Editing a nanobody against a plant glutathione S-transferase

Target, a glutathione S-transferase from a flowering plant: MATSDLKLLGTWACPYVNRAELALKVKSIEYEFIEDIPYQKSELLLKYNPVHKKIPVLIHGDRPVCESLIIVQYIDDAWATGPSILPSDPYDRALSRFWVAYIDDKWFPTMKQLETASGDEERATVVGKVLEGFALLEEAFVKCSKGKAFFGGDNVGYLDIALGCFLGWVKVAEIIGGGKLLDESKFPGLAGWAERFLSHDVAKDILPDAMKILEFFGKVQAARAAAAATTAAE

Starting nanobody: EVQLVESGGRLVRTGGSLRLSCAASGSSSRIGVMGWFRQAPGKEREVVALIVLANGDTWHADFVKGRFTISRDNAKNTVYLQMNSLKPEDTAVYYCAAFKGFFLFGYWGQGTQVTVSS

Modelled complex:
């Protein structure tokens, strides 16, 4: 007997939506994917996430779960009999949550500053901060992996999902900026991890590569430009 | 600030060829990716081709593969779109675009009209 309806409202290129997709894949959970355009707030999005008005939204039996990492933890809790996503050890759980908070509150916002950096000097300063972040994440990988393939040990876990969904976007930043950020010579553990994670069955058919991300954003930018021109003409 | 100027759009016959140019001026050192987009009347604007300026890697939409080729001349700060085997459905305004940053705040040209007659 099928359980209640399970739907994921999102966009295939969004790294936060990808986090929910990977968690569902780890648990082998069937669901309906509902495509939403990131810069167009649909009636469905506003109905199920009126507070933040953001994707992803997991809709479980008409009850919404919002925020990507809350969704990942909800999936882990609600389907507890499948493979675990968060570590069972209380200290390892706390450590994983600490690094995930760092990624979302500091590391990724610093990555986003590359878009607004003005001139070569400011850009170099922001690149330096991004590289400091990768150095910290390299140390986190060594400590959390305990010599295993993933942050979660032998298996893809919470911290792997949280960070790994940004790897295509790191590559886009490298392409646009014309230089390496996740440099194997400086960050060998993290670079090796990135290769293994992207080729893993959980991730390889879900996470877009850099050229697919660029194509997606080209289409989004084209749609925004057309809408703005139409509004101005009216 | 970066300014993009397209040129080369004109009327051509079905089966003909045309080369579009996009000259970039201003602080072009911050541009890593450029591309061509098109918009036919009453249709959505769509991506035609993209090029990575640092290494020349390209992407072409399936509807133009084998017919259109994007290329660059970094010495002239110019990107080209070679359009071969033109069809009436290729009729559109063609826009040059440049990706500025991580979240794709882009620069756009004013567009150049390509018209393919039967």

The site is mostly helical. The binder's CDR1, CDR2 and framework lie against target Ile175 and the stretch from Leu214 to Ala225, while CDR3 reaches target Glu115 and Trp169. Numbering is sequential along each chain, not by an antibody scheme, and edits are always to the binder. All structures and outcomes here are computed, not measured.

What does F102G do, given that Phe102 in CDR3 rests against target Phe108 and Trp169?

Prediction: The modelled interface improves, making this candidate the best design so far. Gly102 only grazes target Glu115, and the pose shifts: binder Trp59 gains a hydrogen bond to target Glu215, while binder Phe103 loses its backbone bond to target Glu115. Removing the ring may let the binder settle better.

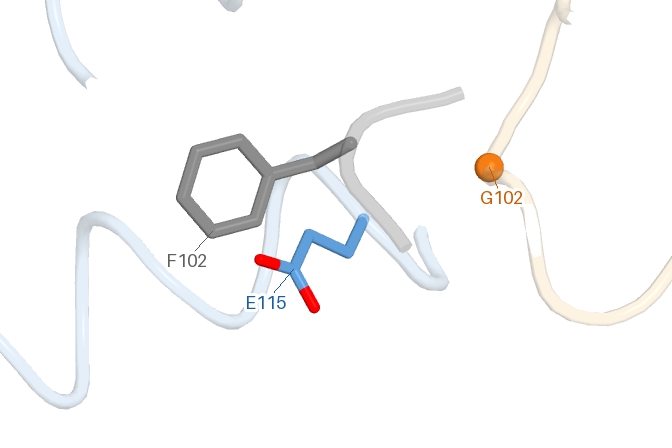
F102G beside target Glu115, with the old side chain gray, the new orange and target residues blue. Here and below, any dashes link polar atoms that lie close in one sampled model; the description keeps to bonds found in a majority of the models.

How does G32Y+G101I fare? Both glycines, in CDR1 and CDR3 respectively, brush target Ile176.

Prediction: The pair is computed to be highly unfavorable, with no reliable pose. These loops may lack room for bulky side chains.

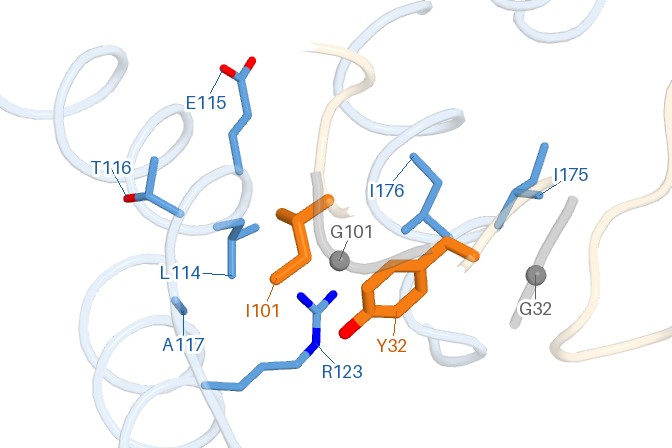
G32Y+G101I near target Glu115, Ile175 and Ile176.

What follows from D57R+G101R+G102I+F103A? Asp57 in CDR2 skims target Met211, both glycines skim target Glu115, and Phe103 lies against target Val172, Ile176 and Phe217.

Prediction: The modelled interface deteriorates sharply. The candidate cannot be placed with confidence, so contacts cannot show which edit is responsible.

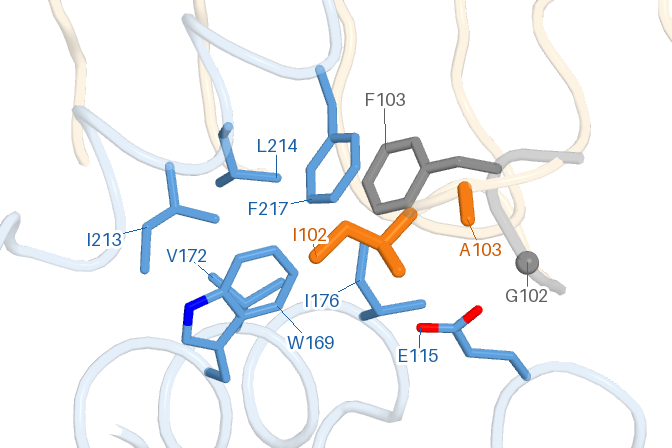
G102I+F103A near target Glu115, Val172 and Phe217.

What about G32Y+F99L, where Gly32 lightly touches target Ile175 and Ile176, and Phe99 in CDR3 grazes target Ile176 and Gly218?

Prediction: This is predicted to weaken binding. Tyr32 meets target Arg123 and Leu99 presses on target Ile176, gains that leave the decline unexplained.

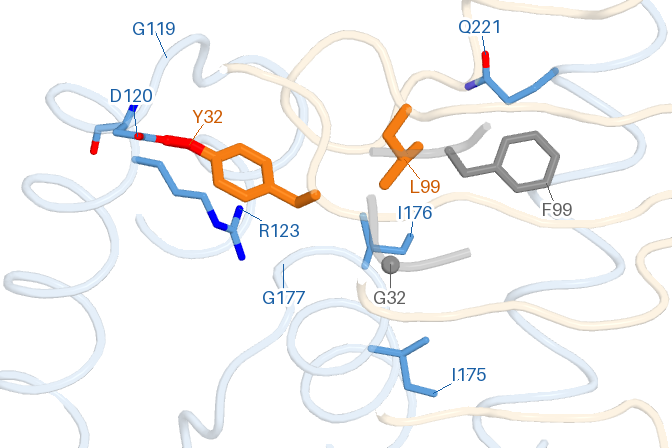
G32Y+F99L near target Arg123 and Ile176.

Leu50 in CDR2 contacts target Leu214, and Phe103 covers the target's hydrophobic Val172, Ile176 and Phe217. What does L50F+F103H do?

Prediction: It is predicted to be strongly deleterious. Phe50 keeps the contact with target Leu214, but binder Val33 loses it, and His103 trades the hydrophobic patch for a hydrogen bond to the target's Glu115 backbone. Crowding by the larger residue at 50 may contribute.

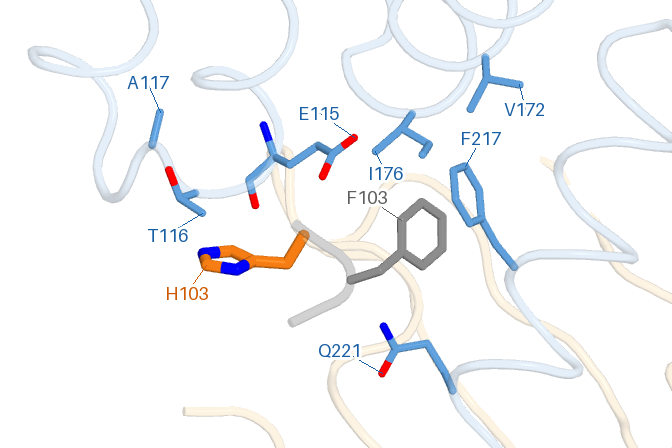
F103H near target Glu115, Ile176 and Phe217.

How does R30S+F99L+F103G+L104R compare? Arg30 in CDR1 forms a salt bridge with target Asp120. In CDR3, Phe99 brushes target Ile176, Phe103 covers the hydrophobic patch and Leu104 grazes target Arg224.

Prediction: The set is predicted to be neutral and is not kept. The bridge and most contact at 103 disappear, but binder Leu99 and Phe105 now lie against target Phe217, which may compensate.

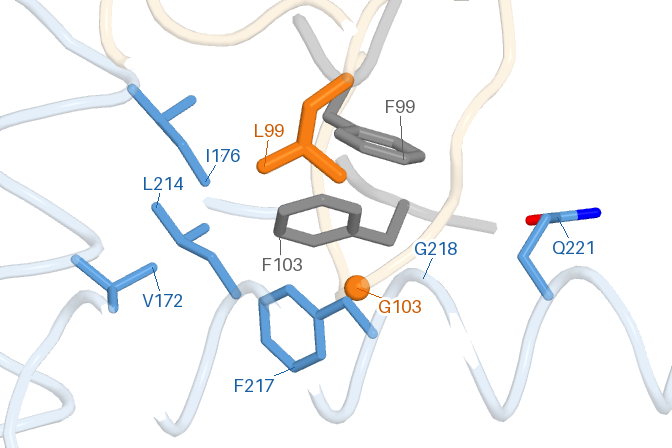
F99L+F103G near target Ile176, Phe217 and Gln221.

What happens with R30E+W59E+G101Y+F103Y? Arg30 pairs with target Asp120, Trp59 hydrogen-bonds to target Glu215, Gly101 skims target Glu115, and Phe103 sits on the hydrophobic patch.

Prediction: Binding is predicted to weaken greatly, and no dependable pose emerges. The new glutamates could be repelled by target Asp120 and Glu215, though the tyrosines may also matter.

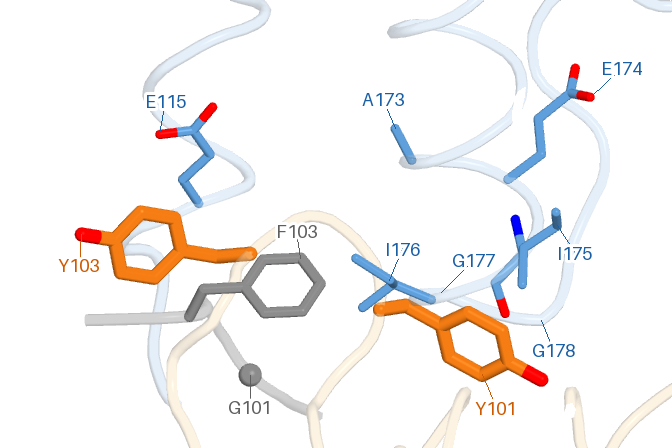
G101Y+F103Y near target Glu115, Ile175 and Ile176.

Leu50 rests on target Leu214, while Lys100 in CDR3 just reaches target Ile176. What is the effect of L50Y+K100Q?

Prediction: It is computed to be very unfavorable, leaving the pose uncertain. As with phenylalanine, a ring at 50 may be too large, although neither edit is tested alone.

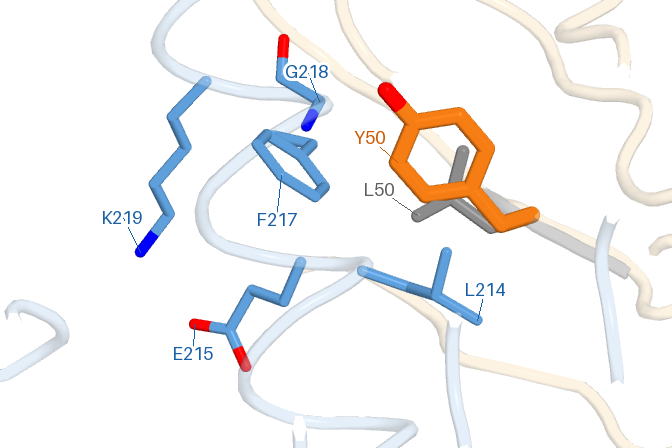
L50Y near target Leu214 and Glu215.

What does R30S do alone, given that Arg30 bridges to target Asp120 but also sits near the like charge of target Arg123?

Prediction: The modelled interface deteriorates. Ser30 merely brushes target Ile176, and several framework contacts are lost as CDR2 gains contact with target Met211. The salt bridge seems to outweigh the nearby repulsion.

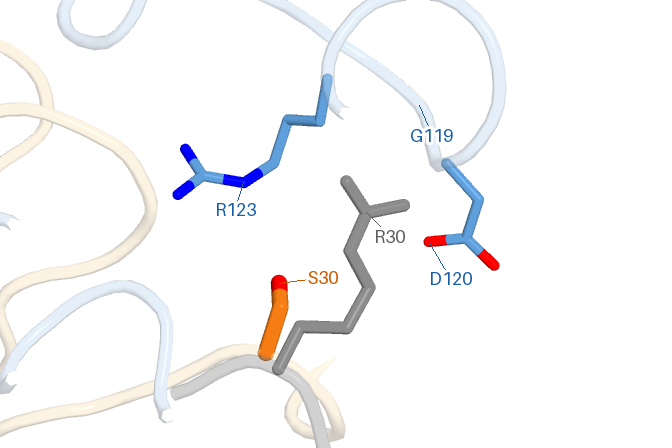
R30S near target Asp120 and Arg123.

How does F99T+F103I fare, where Phe99 skims target Ile176 and Gly218, and Phe103 lies on target Val172, Ile176 and Phe217?

Prediction: The pair is predicted to weaken binding. Thr99 only grazes target Ile176, and Ile103 sits against target Glu115. Leaving the hydrophobic patch without gaining a compensating contact may be the cost.

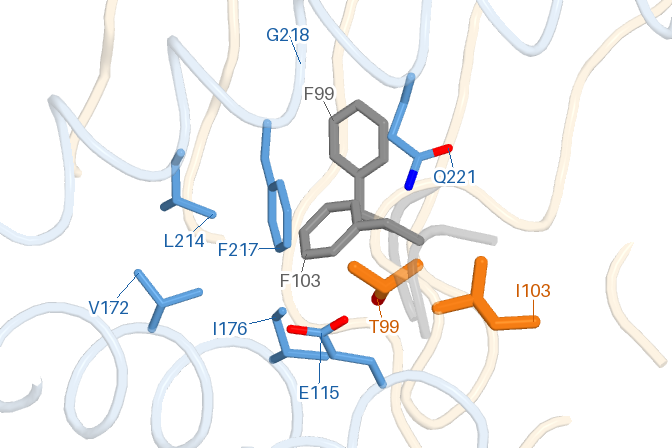
F99T+F103I near target Glu115, Ile176 and Phe217.

And R30N, which gives the partner of target Asp120 an amide side chain?

Prediction: This edit is predicted to be severely deleterious, with no trustworthy pose. A short, neutral side chain cannot keep the salt bridge, but why asparagine fares worse than serine is unclear.

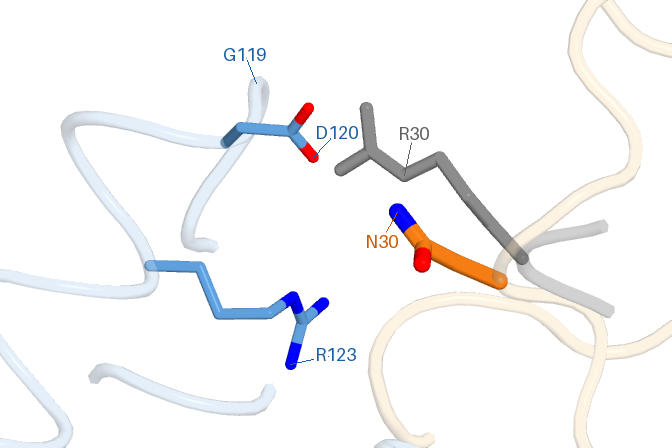
R30N near target Asp120 and Arg123.

What does V52I+W59R+F103K+L104R do? In CDR2, Val52 touches target Ile175 and Met211, and Trp59 hydrogen-bonds to target Glu215. Binder Phe103 covers the hydrophobic patch, and Leu104 brushes target Arg224.

Prediction: The set is predicted to strengthen binding and becomes the best design so far. Arg59 forms a salt bridge with target Glu215, and Arg104 forms one with target Glu115 while lying against target Phe217. Ile52 keeps the same neighbors, Lys103 finds no lasting partner, and binder Gly102 gains a backbone hydrogen bond to target Glu115. Pairing with the two target glutamates probably helps, but no single edit can be credited.

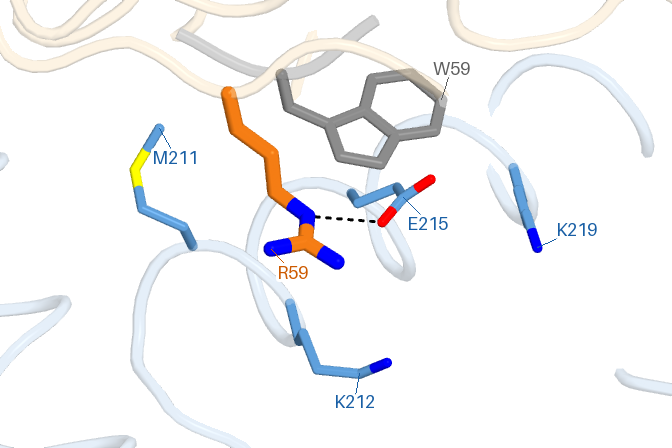
W59R near target Met211 and Glu215.

What follows from V33I+L50D+R104K+F105V? Val33 in CDR1 and Leu50 both contact target Leu214, Arg104 bridges to target Glu115, and Phe105 in CDR3 rests on target Phe217, Gly218 and Gln221.

Prediction: This is computed to be highly unfavorable, and no reliable pose is found. A charged Asp50 would suit neither hydrophobic target Leu214 nor acidic target Glu215, though the other edits may contribute.

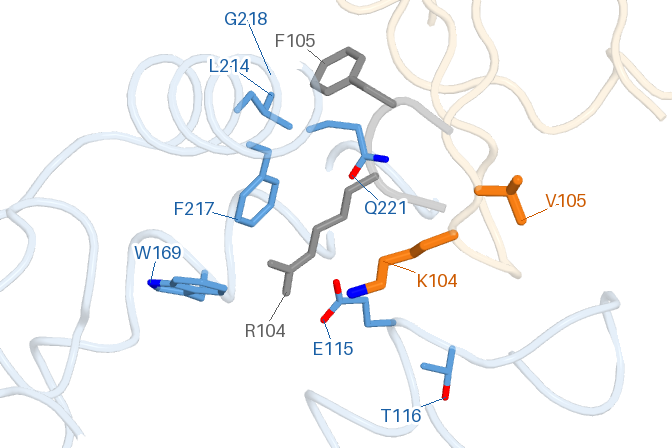
R104K+F105V near target Glu115, Phe217 and Gln221.

How does R59N+F99G+G102E+R104G compare? The arginines pair with target Glu215 and Glu115, Phe99 now lies against target Ile176, Leu214 and Phe217, and Gly102 bonds to the target's Glu115 backbone.

Prediction: The modelled interface deteriorates greatly. Glu102 gains a salt bridge with target Arg123, but the bridges at 59 and 104 vanish, as does the packing at 99. Those losses probably outweigh the gain.

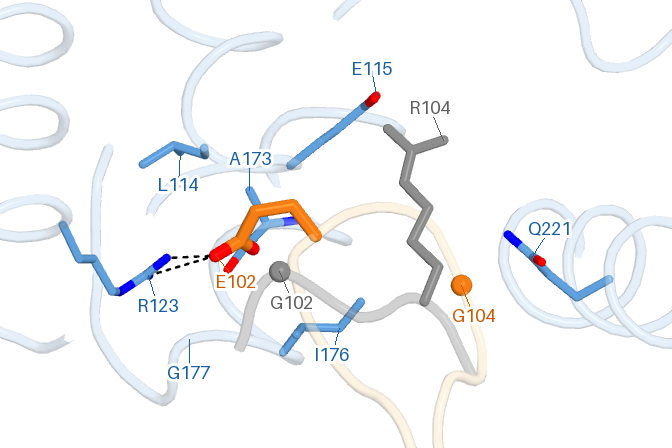
G102E+R104G near target Glu115 and Arg123.

What about A54V+G102I? Ala54 in CDR2 has no consistent target contact, while Gly102 holds its backbone bond to target Glu115.

Prediction: The pair is predicted to be deleterious. Val54 still lacks a partner. Ile102 meets target Trp169 and Val172, but the backbone bond goes, and binder Arg104 loses its bridge to target Glu115. Bulk at 102 seems to displace the loop.

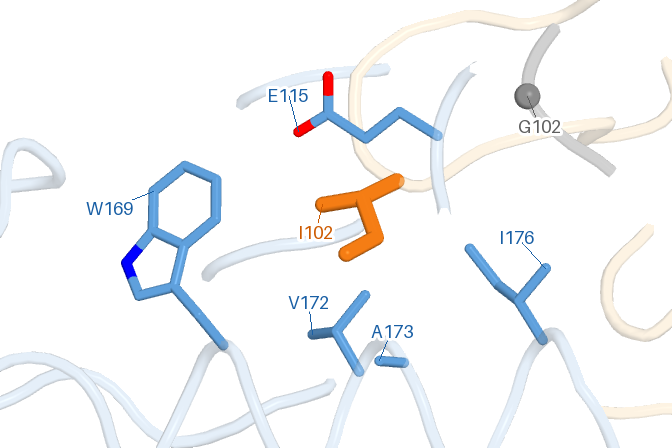
G102I near target Glu115, Trp169 and Val172.

Ile52 touches target Ile175 and Met211, while Arg104 bridges to target Glu115 and rests on target Phe217. What does I52V+R104E do?

Prediction: The modelled interface improves greatly, and both edits are kept. Glu104 contacts target Gln221 and forms a salt bridge with target Arg224, while binder Lys103 takes over at target Glu115 and Phe217. The restored Val52 has unchanged partners, so the new charge pairing is the likelier cause, though it is not tested alone.

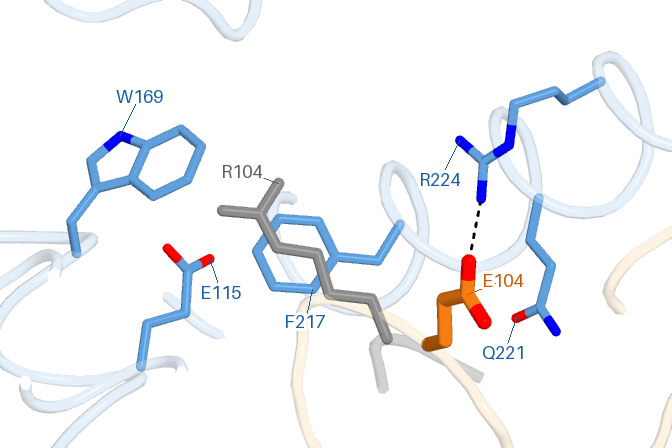
R104E near target Glu115, Gln221 and Arg224.

This last candidate is the best overall and is predicted to bind far better than the start. It carries W59R+F102G+F103K+L104E: EVQLVESGGRLVRTGGSLRLSCAASGSSSRIGVMGWFRQAPGKEREVVALIVLANGDTRHADFVKGRFTISRDNAKNTVYLQMNSLKPEDTAVYYCAAFKGGKEFGYWGQGTQVTVSS

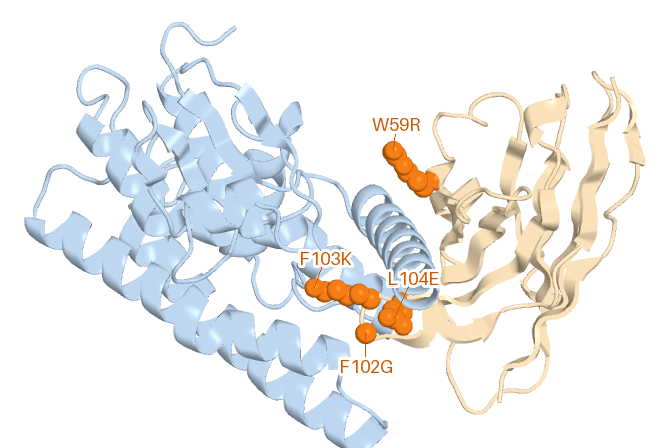
The final complex, with the target pale blue, the binder pale orange and side chains that differ from the start as orange spheres.

Against this target, the predictions favor matched charges around a hydrophobic center. Binder Arg59 and Lys103 offer positive charges to target Glu215 and Glu115, and binder Glu104 offers a negative one to target Arg224. The binder's nonpolar Val33, Leu50, Val52 and Phe99 cover target Ile175, Ile176, Met211, Leu214 and Phe217, with binder Phe37, Val47 and Phe105 gathered around target Gly218. The predictions also favor glycine at binder position 102, where the backbone makes the bond, and keeping binder Arg30, although its salt bridge is absent from the final interface. They disfavor candidates with a ring or an acid at 50, or with bulk at 32 or 101, though those edits appear only alongside others.